# TsaE from Anaerolineae bacterium: nanobody interface notes

The target is TsaE, the tRNA threonylcarbamoyladenosine biosynthesis protein from an Anaerolineae bacterium.

Target sequence: MTILISTSPEQTRQIGYYLGQLLDAGDVICLDGDLGAGKTTFSAGVGEGWGTEHPLTSPTFVIVQQYDRALDRQVLYHLDAYRLDAEGDAESVGLLDIFDANGAVLIEWPEKIRSWLPDDHLWIHFTIDDNDDSRRTLTLQAAGNRSLMLLDVLKAKFGD

Starting nanobody, numbered sequentially along the chain: QVQLQESGGGLVQAGGSLRLSCAASGTISGAKFIGWYRQAPGKERELVAGIYNDILPIYADSVKGRFTISRDNAKNTVYLQMNSLKPEDTAVYYCAVFIKSYGKGRDTPIYWGQGTQVTVSS

This is the structural model for those sequences.
Amino acid sequence: MTILISTSPEQTRQIGYYLGQLLDAGDVICLDGDLGAGKTTFSAGVGEGWGTEHPLTSPTFVIVQQYDRALDRQVLYHLDAYRLDAEGDAESVGLLDIFDANGAVLIEWPEKIRSWLPDDHLWIHFTIDDNDDSRRTLTLQAAGNRSLMLLDVLKAKFGD
Amino acid sequence: QVQLQESGGGLVQAGGSLRLSCAASGTISGAKFIGWYRQAPGKERELVAGIYNDILPIYADSVKGRFTISRDNAKNTVYLQMNSLKPEDTAVYYCAVFIKSYGKGRDTPIYWGQGTQVTVSS
Repeated sequence: MTILISTSPEQTRQIGYYLGQLLDAGDVICLDGDLGAGKTTFSAGVGEGWGTEHPLTSPTFVIVQQYDRALDRQVLYHLDAYRLDAEGDAESVGLLDIFDANGAVLIEWPEKIRSWLPDDHLWIHFTIDDNDDSRRTLTLQAAGNRSLMLLDVLKAKFGD
Repeated sequence: QVQLQESGGGLVQAGGSLRLSCAASGTISGAKFIGWYRQAPGKERELVAGIYNDILPIYADSVKGRFTISRDNAKNTVYLQMNSLKPEDTAVYYCAVFIKSYGKGRDTPIYWGQGTQVTVSS
């Protein structure tokens, strides 16, 4: 468990940007936390760092969005599970195919699909500070060797 | 099937320098990540420096400006140049190589060396 502190939307976006530069096919990044906790700002940073041709926007009504980049055939999937009410809904959006595809997956509201998550994933919990509403705490937990390596890199860059 | 052997550790006075080497038994070209980690007594192992995708060097803030990671692909060797050493740098240093995984499955093999002791006296 690793804690990173952000004191502004810019810092939250920068952490996302750095992670985005590292993402590769098969990576699964889970963004947990309430509305307004920084998940969308972080996701925009991830898209920028990964190099999407178009900016990431909230996929709330679309549920799953796919983003391409010019340099290779990889894709970035941006999934918002907020409106999924049952695990049957996850199957109807083709979640297993997304995890098996040549792409990275960024998931908002991942608790809705916890039983579908691959063994190797990075979970980031966003918390707003009770005493400072400009501050965000990002609590990182890695499952699997790949996600642990990503966590180690983020800690080295943004820890302390 | 990659074996890693660290060398170059030892005892050094504060302010001194050491160069660690990590020799690999197989090719490390194209590895997803090559890194130096360290573990001090009673602490968790932490990343010190790494090379991501052969291109992006990464340094922990505690060593930035003092340590330099490099590699020699012809020799399958990764180096950590450690300058301006401090007692806080005392640890066992490990090299690690993360191999690219293509296709299905998310197993990303990590190969670890045996470690080399670095002791910095004040």

No laboratory affinity measurement stands behind any outcome on this page; the outcomes, like the structures, are computed predictions.

## The L22 and M149 surface

Round 1 makes the replacements Y52N/F98P. Should the binder carry Y52N/F98P, its affinity for the target is expected to fall sharply. The parent stays the starting design. There, Y52 in CDR2 uses its side chain to hydrogen-bond to the backbone of the target's L22 and to R146, and it also rests on L22 and M149. F98 in CDR3 lies against M149 as well. With both replaced, the model finds no reliable placement for the binder, so there are no new contacts to compare. One plausible reason is that small, polar asparagine and ring-shaped but non-aromatic proline cannot cover M149 as two aromatic side chains do. The round does not say which replacement matters more.

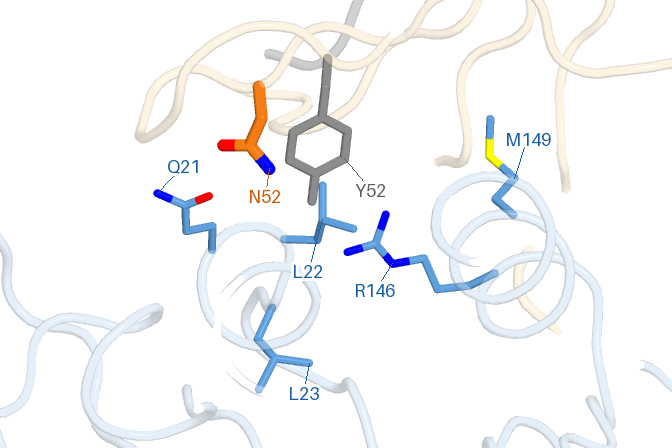
Close-up of Y52N with the target's Q21, L22, L23, R146 and M149; the old side chain is gray, the new one orange and the target's residues blue. In every panel, a dashed line is a polar contact in that particular model; the description keeps to bonds found in a majority of the models.

Round 2 makes the replacements K32D/F98Y. K32D/F98Y likely favors complex formation, by prediction, and the pair is carried forward as the parent. In CDR1, K32 forms a salt bridge with the target's D24; D32 gives that up and makes only slight contact with R146. In CDR3, Y98 keeps the contact with M149 and also reaches N145. The gain may come from tyrosine pairing an aromatic ring, which suits methionine, with a hydroxyl that tolerates a polar neighbor such as N145. That is an inference, and the two replacements are not separated.

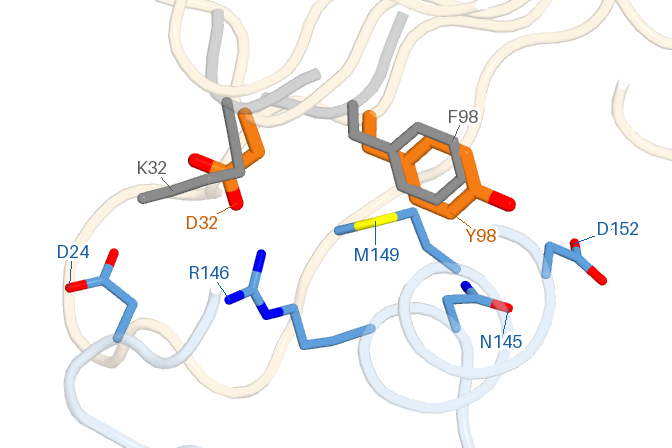
Close-up of F98Y and K32D with the target's D24, N145, R146, M149 and D152.

Round 3 makes the replacements Y52V/I58F, both in CDR2. On the matter of Y52V/I58F, binding is predicted to stay about the same, and the parent is kept. V52 loses both side-chain hydrogen bonds and holds on to M149 alone. F58 spreads further than I58 did: where isoleucine meets V153, phenylalanine meets Y18, V153 and A156. Around them, the unchanged N53 now hydrogen-bonds to the backbone of L22 and to R146, and D61 forms a salt bridge with K157, while F33 no longer touches V153. The likely reading is that these gains offset what Y52 gives up.

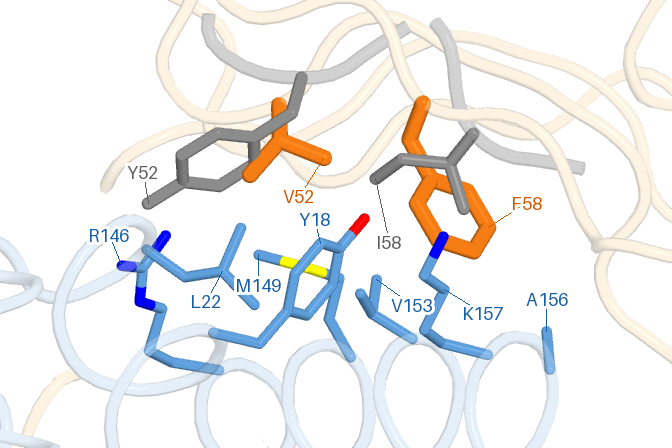
Close-up of Y52V and I58F with the target's Y18, L22, R146, M149, V153, A156 and K157.

## The D24 loop and the V153 helix

Round 4 makes the replacements D32R/I58L. Should the binder carry D32R/I58L, its affinity for the target is expected to fall a long way, and the parent is unchanged. Taken alone, the contacts of R32 look attractive: a salt bridge with the target's D24 and a hydrogen bond to the backbone of Q21. Yet the whole binder shifts on the target. L58 now only grazes V153, A156 and K157, and T108 loses the hydrogen bond its backbone makes to N145. Y98 turns toward D24 and R146. The new salt bridge probably does not repay the contacts disturbed elsewhere, though the round cannot say which replacement causes the shift.

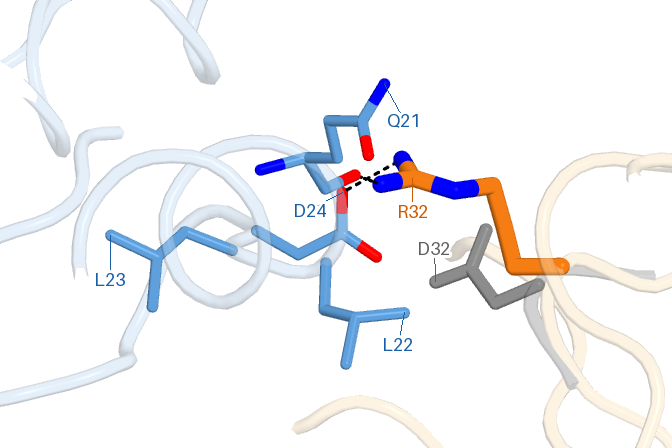
Close-up of D32R, with the old binder laid onto the new pose, and the target's Q21, L22, L23 and D24.

Round 5 makes the replacements F33R/I58T. F33R/I58T likely disfavors complex formation, and the predicted loss is large; the parent stays in place. F33 in CDR1 lies on M149 and V153, and I58 in CDR2 also meets V153. With arginine and threonine there, the model offers no dependable pose. Both replacements put polar groups where the parent has greasy ones, and a charged arginine is probably a poor match for methionine and valine. How the loss divides between the two positions is unknown.

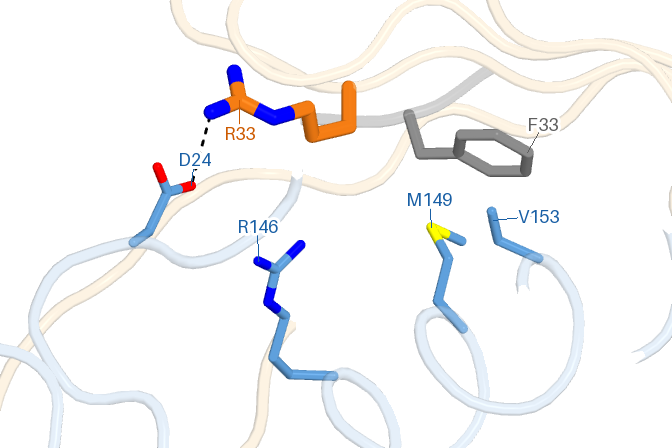
Close-up of F33R with the target's D24, R146, M149 and V153.

Round 6 makes the replacements K100N/R106F, both in CDR3. On the matter of K100N/R106F, binding is predicted to suffer, and the parent is kept. In that parent K100 forms a salt bridge with the target's D24; N100 makes no lasting contact. R106 has only a slight touch on G26, and F106 trades it for an equally slight one on the target's D100 and D120. The lost salt bridge is the likelier cause, since neutral asparagine cannot replace lysine's charge beside an aspartate. Still, R106F changes at the same time and may contribute.

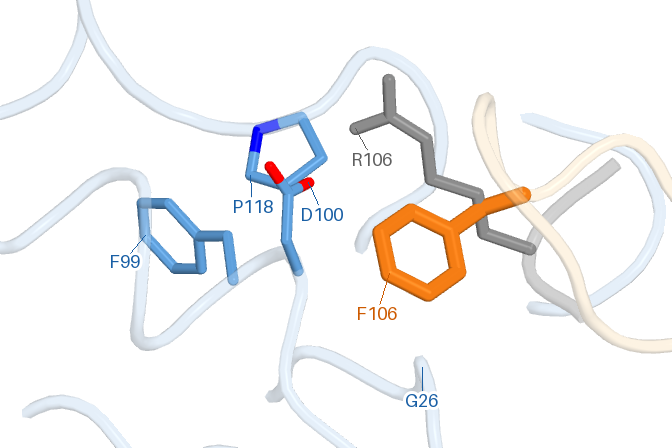
Close-up of R106F with the target's G26, F99, D100 and P118.

Round 7 makes the replacements Y52F/I58D. Should the binder carry Y52F/I58D, its affinity for the target is expected to drop severely, so the parent remains. F52 lacks the tyrosine hydroxyl, and the hydrogen bonds to the backbone of L22 and to R146 disappear; the ring now rests on L22 and V153. D58 gains a hydrogen bond to Y18 and a salt bridge with K157, but gives up isoleucine's contact with V153. Elsewhere, T108 loses its backbone hydrogen bond to N145, while R106 picks up contacts with F99 and D120. A charged aspartate is probably a poor stand-in for isoleucine next to valine, even with a lysine in reach, but the effect of Y52F is not isolated.

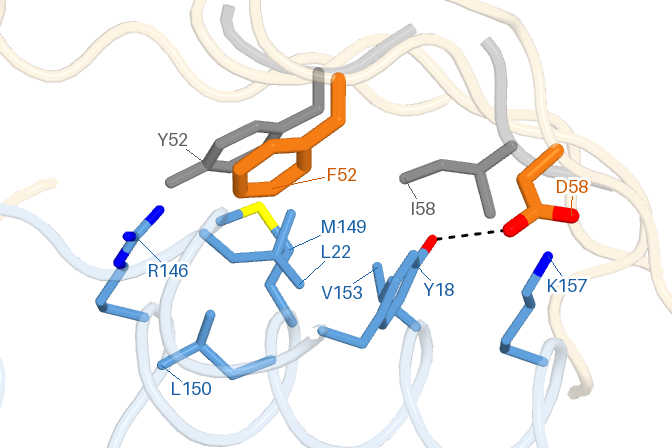
Close-up of Y52F and I58D with the target's Y18, L22, R146, M149, L150, V153 and K157.

Round 8 makes the replacements F33L/N53R. F33L/N53R likely favors complex formation, by prediction, and the pair joins the parent. L33 is smaller than F33 and keeps M149 while letting go of V153. In CDR2, N53 has no lasting contact in the previous parent, whereas R53 forms a salt bridge with the target's D24 and lies against it. R53 also sits close to the target's R146, which carries the same charge. The opposite charges of R53 and D24 offer a reasonable explanation for the gain, although F33L may share in it.

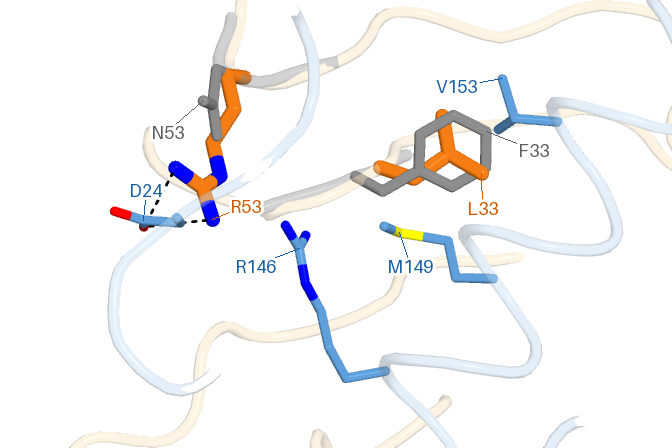
Close-up of F33L and N53R with the target's D24, R146, M149 and V153.

## The M149 patch

Round 9 makes the replacements L33Y/Y98F. On the matter of L33Y/Y98F, binding is predicted to suffer badly, and the parent holds. The contacts do not explain this. Y33 meets M149 and adds V153, and F98 stays on M149 just as Y98 does. On paper the patch looks as well covered as before, so the size of the predicted loss remains open.

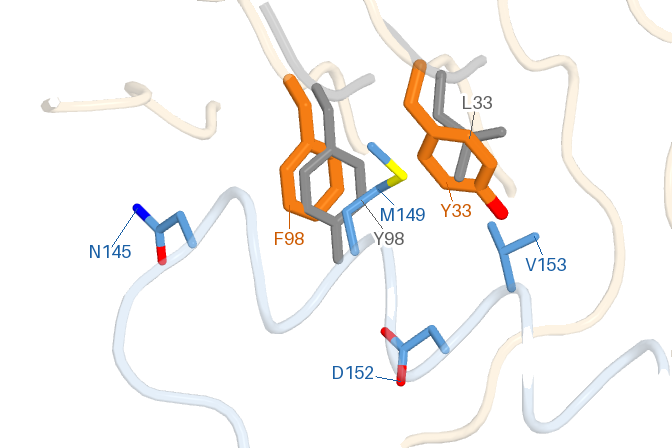
Close-up of Y98F and L33Y with the target's N145, M149, D152 and V153.

Round 10 makes the replacements Y98K/P109N, both in CDR3. Should the binder carry Y98K/P109N, its affinity for the target is expected to fall steeply; the parent does not change. K98 still touches M149 and even forms a salt bridge with the target's D152. P109 has only a light contact with N145, and N109 has none that lasts. In the framework, E44 loses its salt bridge with K155. The new charge pair therefore comes with the loss of another, and a lysine chain probably serves M149 less well than an aromatic ring.

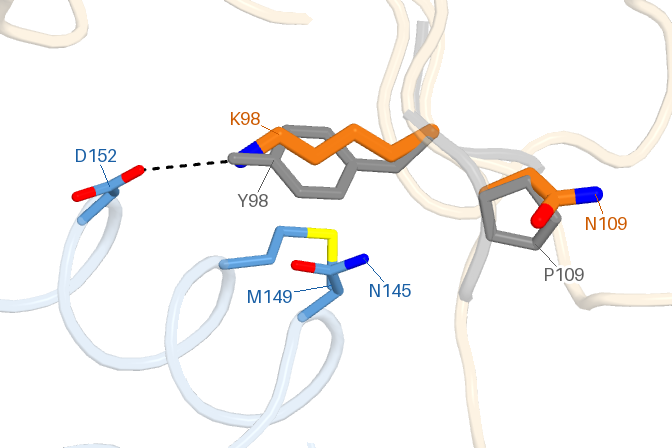
Close-up of Y98K and P109N with the target's N145, M149 and D152.

## The outer reach of CDR3

Round 11 makes the replacements K104N/I110L. K104N/I110L likely leaves complex formation about as it is, by prediction, and the parent is retained. K104 only skims the target's D100, and N104 has no lasting contact. I110 lies against N145, and L110 does the same, while Y98 gains contact with N145 too. Leucine and isoleucine are close in size and greasiness, which probably makes that exchange mild.

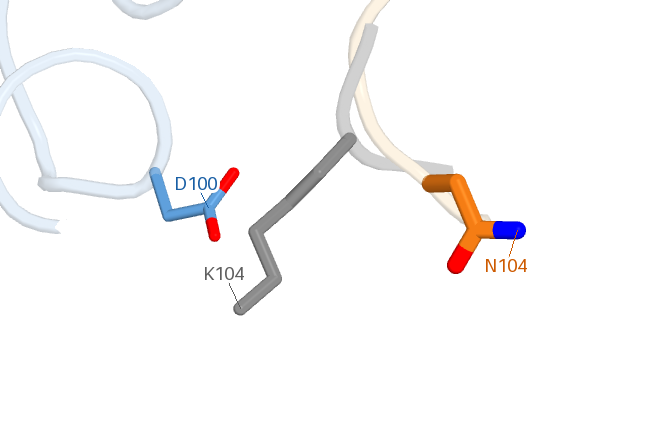
Close-up of K104N with the target's D100.

Round 12 makes the replacements Y98W/K104Q. On the matter of Y98W/K104Q, binding is predicted to be roughly unaffected, and the parent is kept. W98 covers more of the helix than Y98, meeting N145 and L148 as well as M149. Q104 finds G26 and P118 in place of the slight touch on D100. Tryptophan keeps the aromatic character of this position, which may be why it is tolerated. The wider contact brings no clear predicted gain.

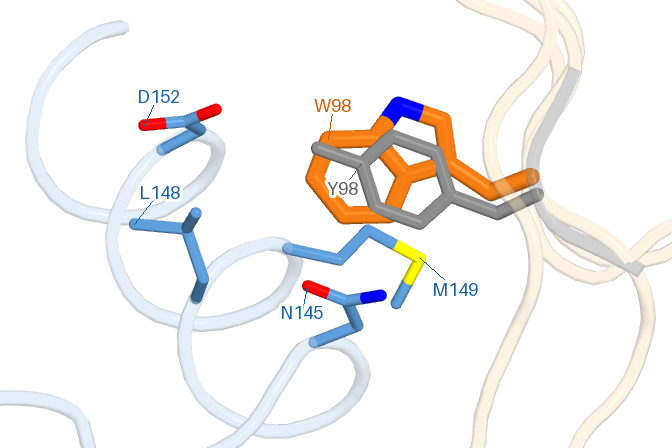
Close-up of Y98W with the target's N145, L148, M149 and D152.

## Between D24 and R146

Round 13 makes the replacements R53Y/P109L. Should the binder carry R53Y/P109L, its affinity for the target is expected to rise, and the pair enters the parent. R53 has a salt bridge with D24 but sits near the like-charged R146. Y53 hydrogen-bonds to both target residues and still rests on D24. L109 touches N145 as lightly as P109 does. Y98 now reaches N145 as well as M149, while K100 comes close to R146, a pairing of like charges. A neutral tyrosine can probably serve an acid and an arginine together without repelling either, though P109L is not ruled out as a contributor.

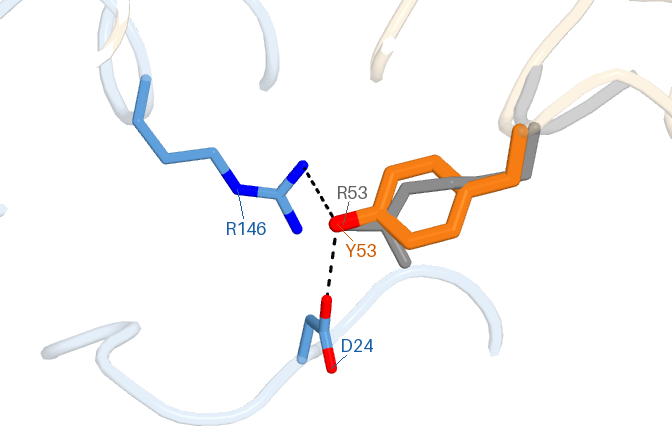
Close-up of R53Y with the target's D24 and R146.

Round 14 makes the replacements K100E/T108D. K100E/T108D likely disfavors complex formation, with a large predicted loss, and the parent stands. The contacts give little help here. K100 sits near the like-charged R146, so removing it might look harmless, yet E100 makes no lasting contact. D108 keeps everything T108 has: the backbone hydrogen bond to N145 and the contacts with N145 and R146. Both replacements add negative charge to CDR3, but the contacts do not show why that should cost so much.

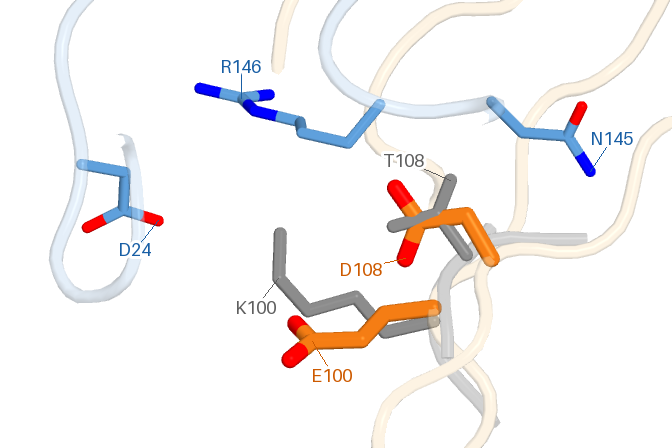
Close-up of T108D and K100E with the target's D24, N145 and R146.

## CDR1 and CDR3 over the helix

Round 15 makes the replacements L33F/Y98R. On the matter of L33F/Y98R, binding is predicted to suffer heavily, and the parent is kept. In it, L33 lies on M149, and Y98 on N145 and M149. Once both change, the model gives no trustworthy pose. Phenylalanine is at home at position 33 in the starting design, so the charged arginine on the methionine patch is the more likely problem, but the pair is not split.

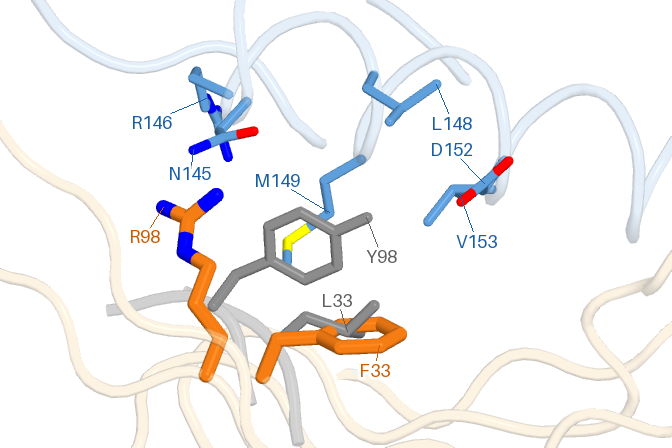
Close-up of Y98R and L33F with the target's N145, R146, L148, M149, D152 and V153.

Round 16 makes the replacements L33W/Y98F. Should the binder carry L33W/Y98F, its affinity for the target is expected to fall, and the parent is not replaced. W33 meets M149 and V153, and F98 keeps both N145 and M149. The losses are next door: D32 gives up its salt bridge with R146 and its contact with M149, and Y37 loses its hydrogen bond to D152. Tryptophan's bulk at position 33 may crowd these neighbors, though Y98F changes too.

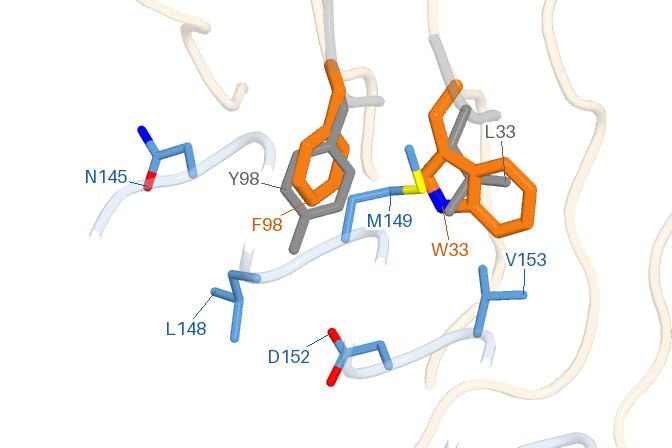
Close-up of Y98F and L33W with the target's N145, L148, M149, D152 and V153.

## The best design

The best design is the parent from round 13, with K32D, F33L, N53Y, F98Y and P109L relative to the start. It is predicted to bind far better than the starting nanobody.

Best design: QVQLQESGGGLVQAGGSLRLSCAASGTISGADLIGWYRQAPGKERELVAGIYYDILPIYADSVKGRFTISRDNAKNTVYLQMNSLKPEDTAVYYCAVYIKSYGKGRDTLIYWGQGTQVTVSS

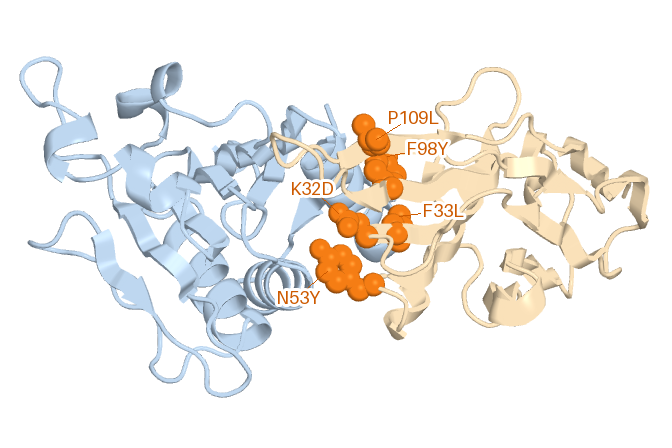
The whole final complex, with the target pale blue, the binder pale orange and the side chains that differ from the start as orange spheres.

## What this target wants from a binder

The target offers a greasy strip on its helices, centered on M149 and V153, edged by polar and charged residues: N145, R146 and D152 on the helix, and D24 in a loop. The predictions favor a binder that covers the strip with uncharged side chains and meets the edge with well-placed polar ones.

Position 98 needs an aromatic side chain over M149. Tyrosine is in the best design and tryptophan holds level, while proline, lysine and arginine all appear in rounds with large predicted losses. Phenylalanine serves in the start but falls short in two later rounds, each time with a change at position 33. That position favors a modest greasy side chain, with leucine in the best design. Arginine, tyrosine, phenylalanine and tryptophan there all coincide with losses, always alongside another replacement.

Position 53 is the link to D24 and R146. Arginine appears in one improvement and tyrosine in the next, so a side chain that can engage D24 seems useful, and one that also suits R146 looks better still. Position 52 does well with tyrosine, which binds L22 and R146, but valine holds level when phenylalanine sits at 58. Position 58 wants a greasy side chain with firm contact on V153: isoleucine or phenylalanine rather than aspartate or threonine, with leucine doubtful.

At position 32, aspartate can pair with R146 in the best design, and returning to a positive charge coincides with a shifted pose. Lysine at 100 is worth keeping, since both rounds that remove it are predicted to lose, although neither isolates it. Position 104 looks tolerant. The framework contacts of Y37, L47, A60 and D61 are never tested by replacement, so the cautious course is to leave them alone.

What the predictions advise against is charge on the M149 and V153 strip, and trusting a new salt bridge by itself: D32R, I58D and Y98K each gain one in rounds that are still predicted to lose badly.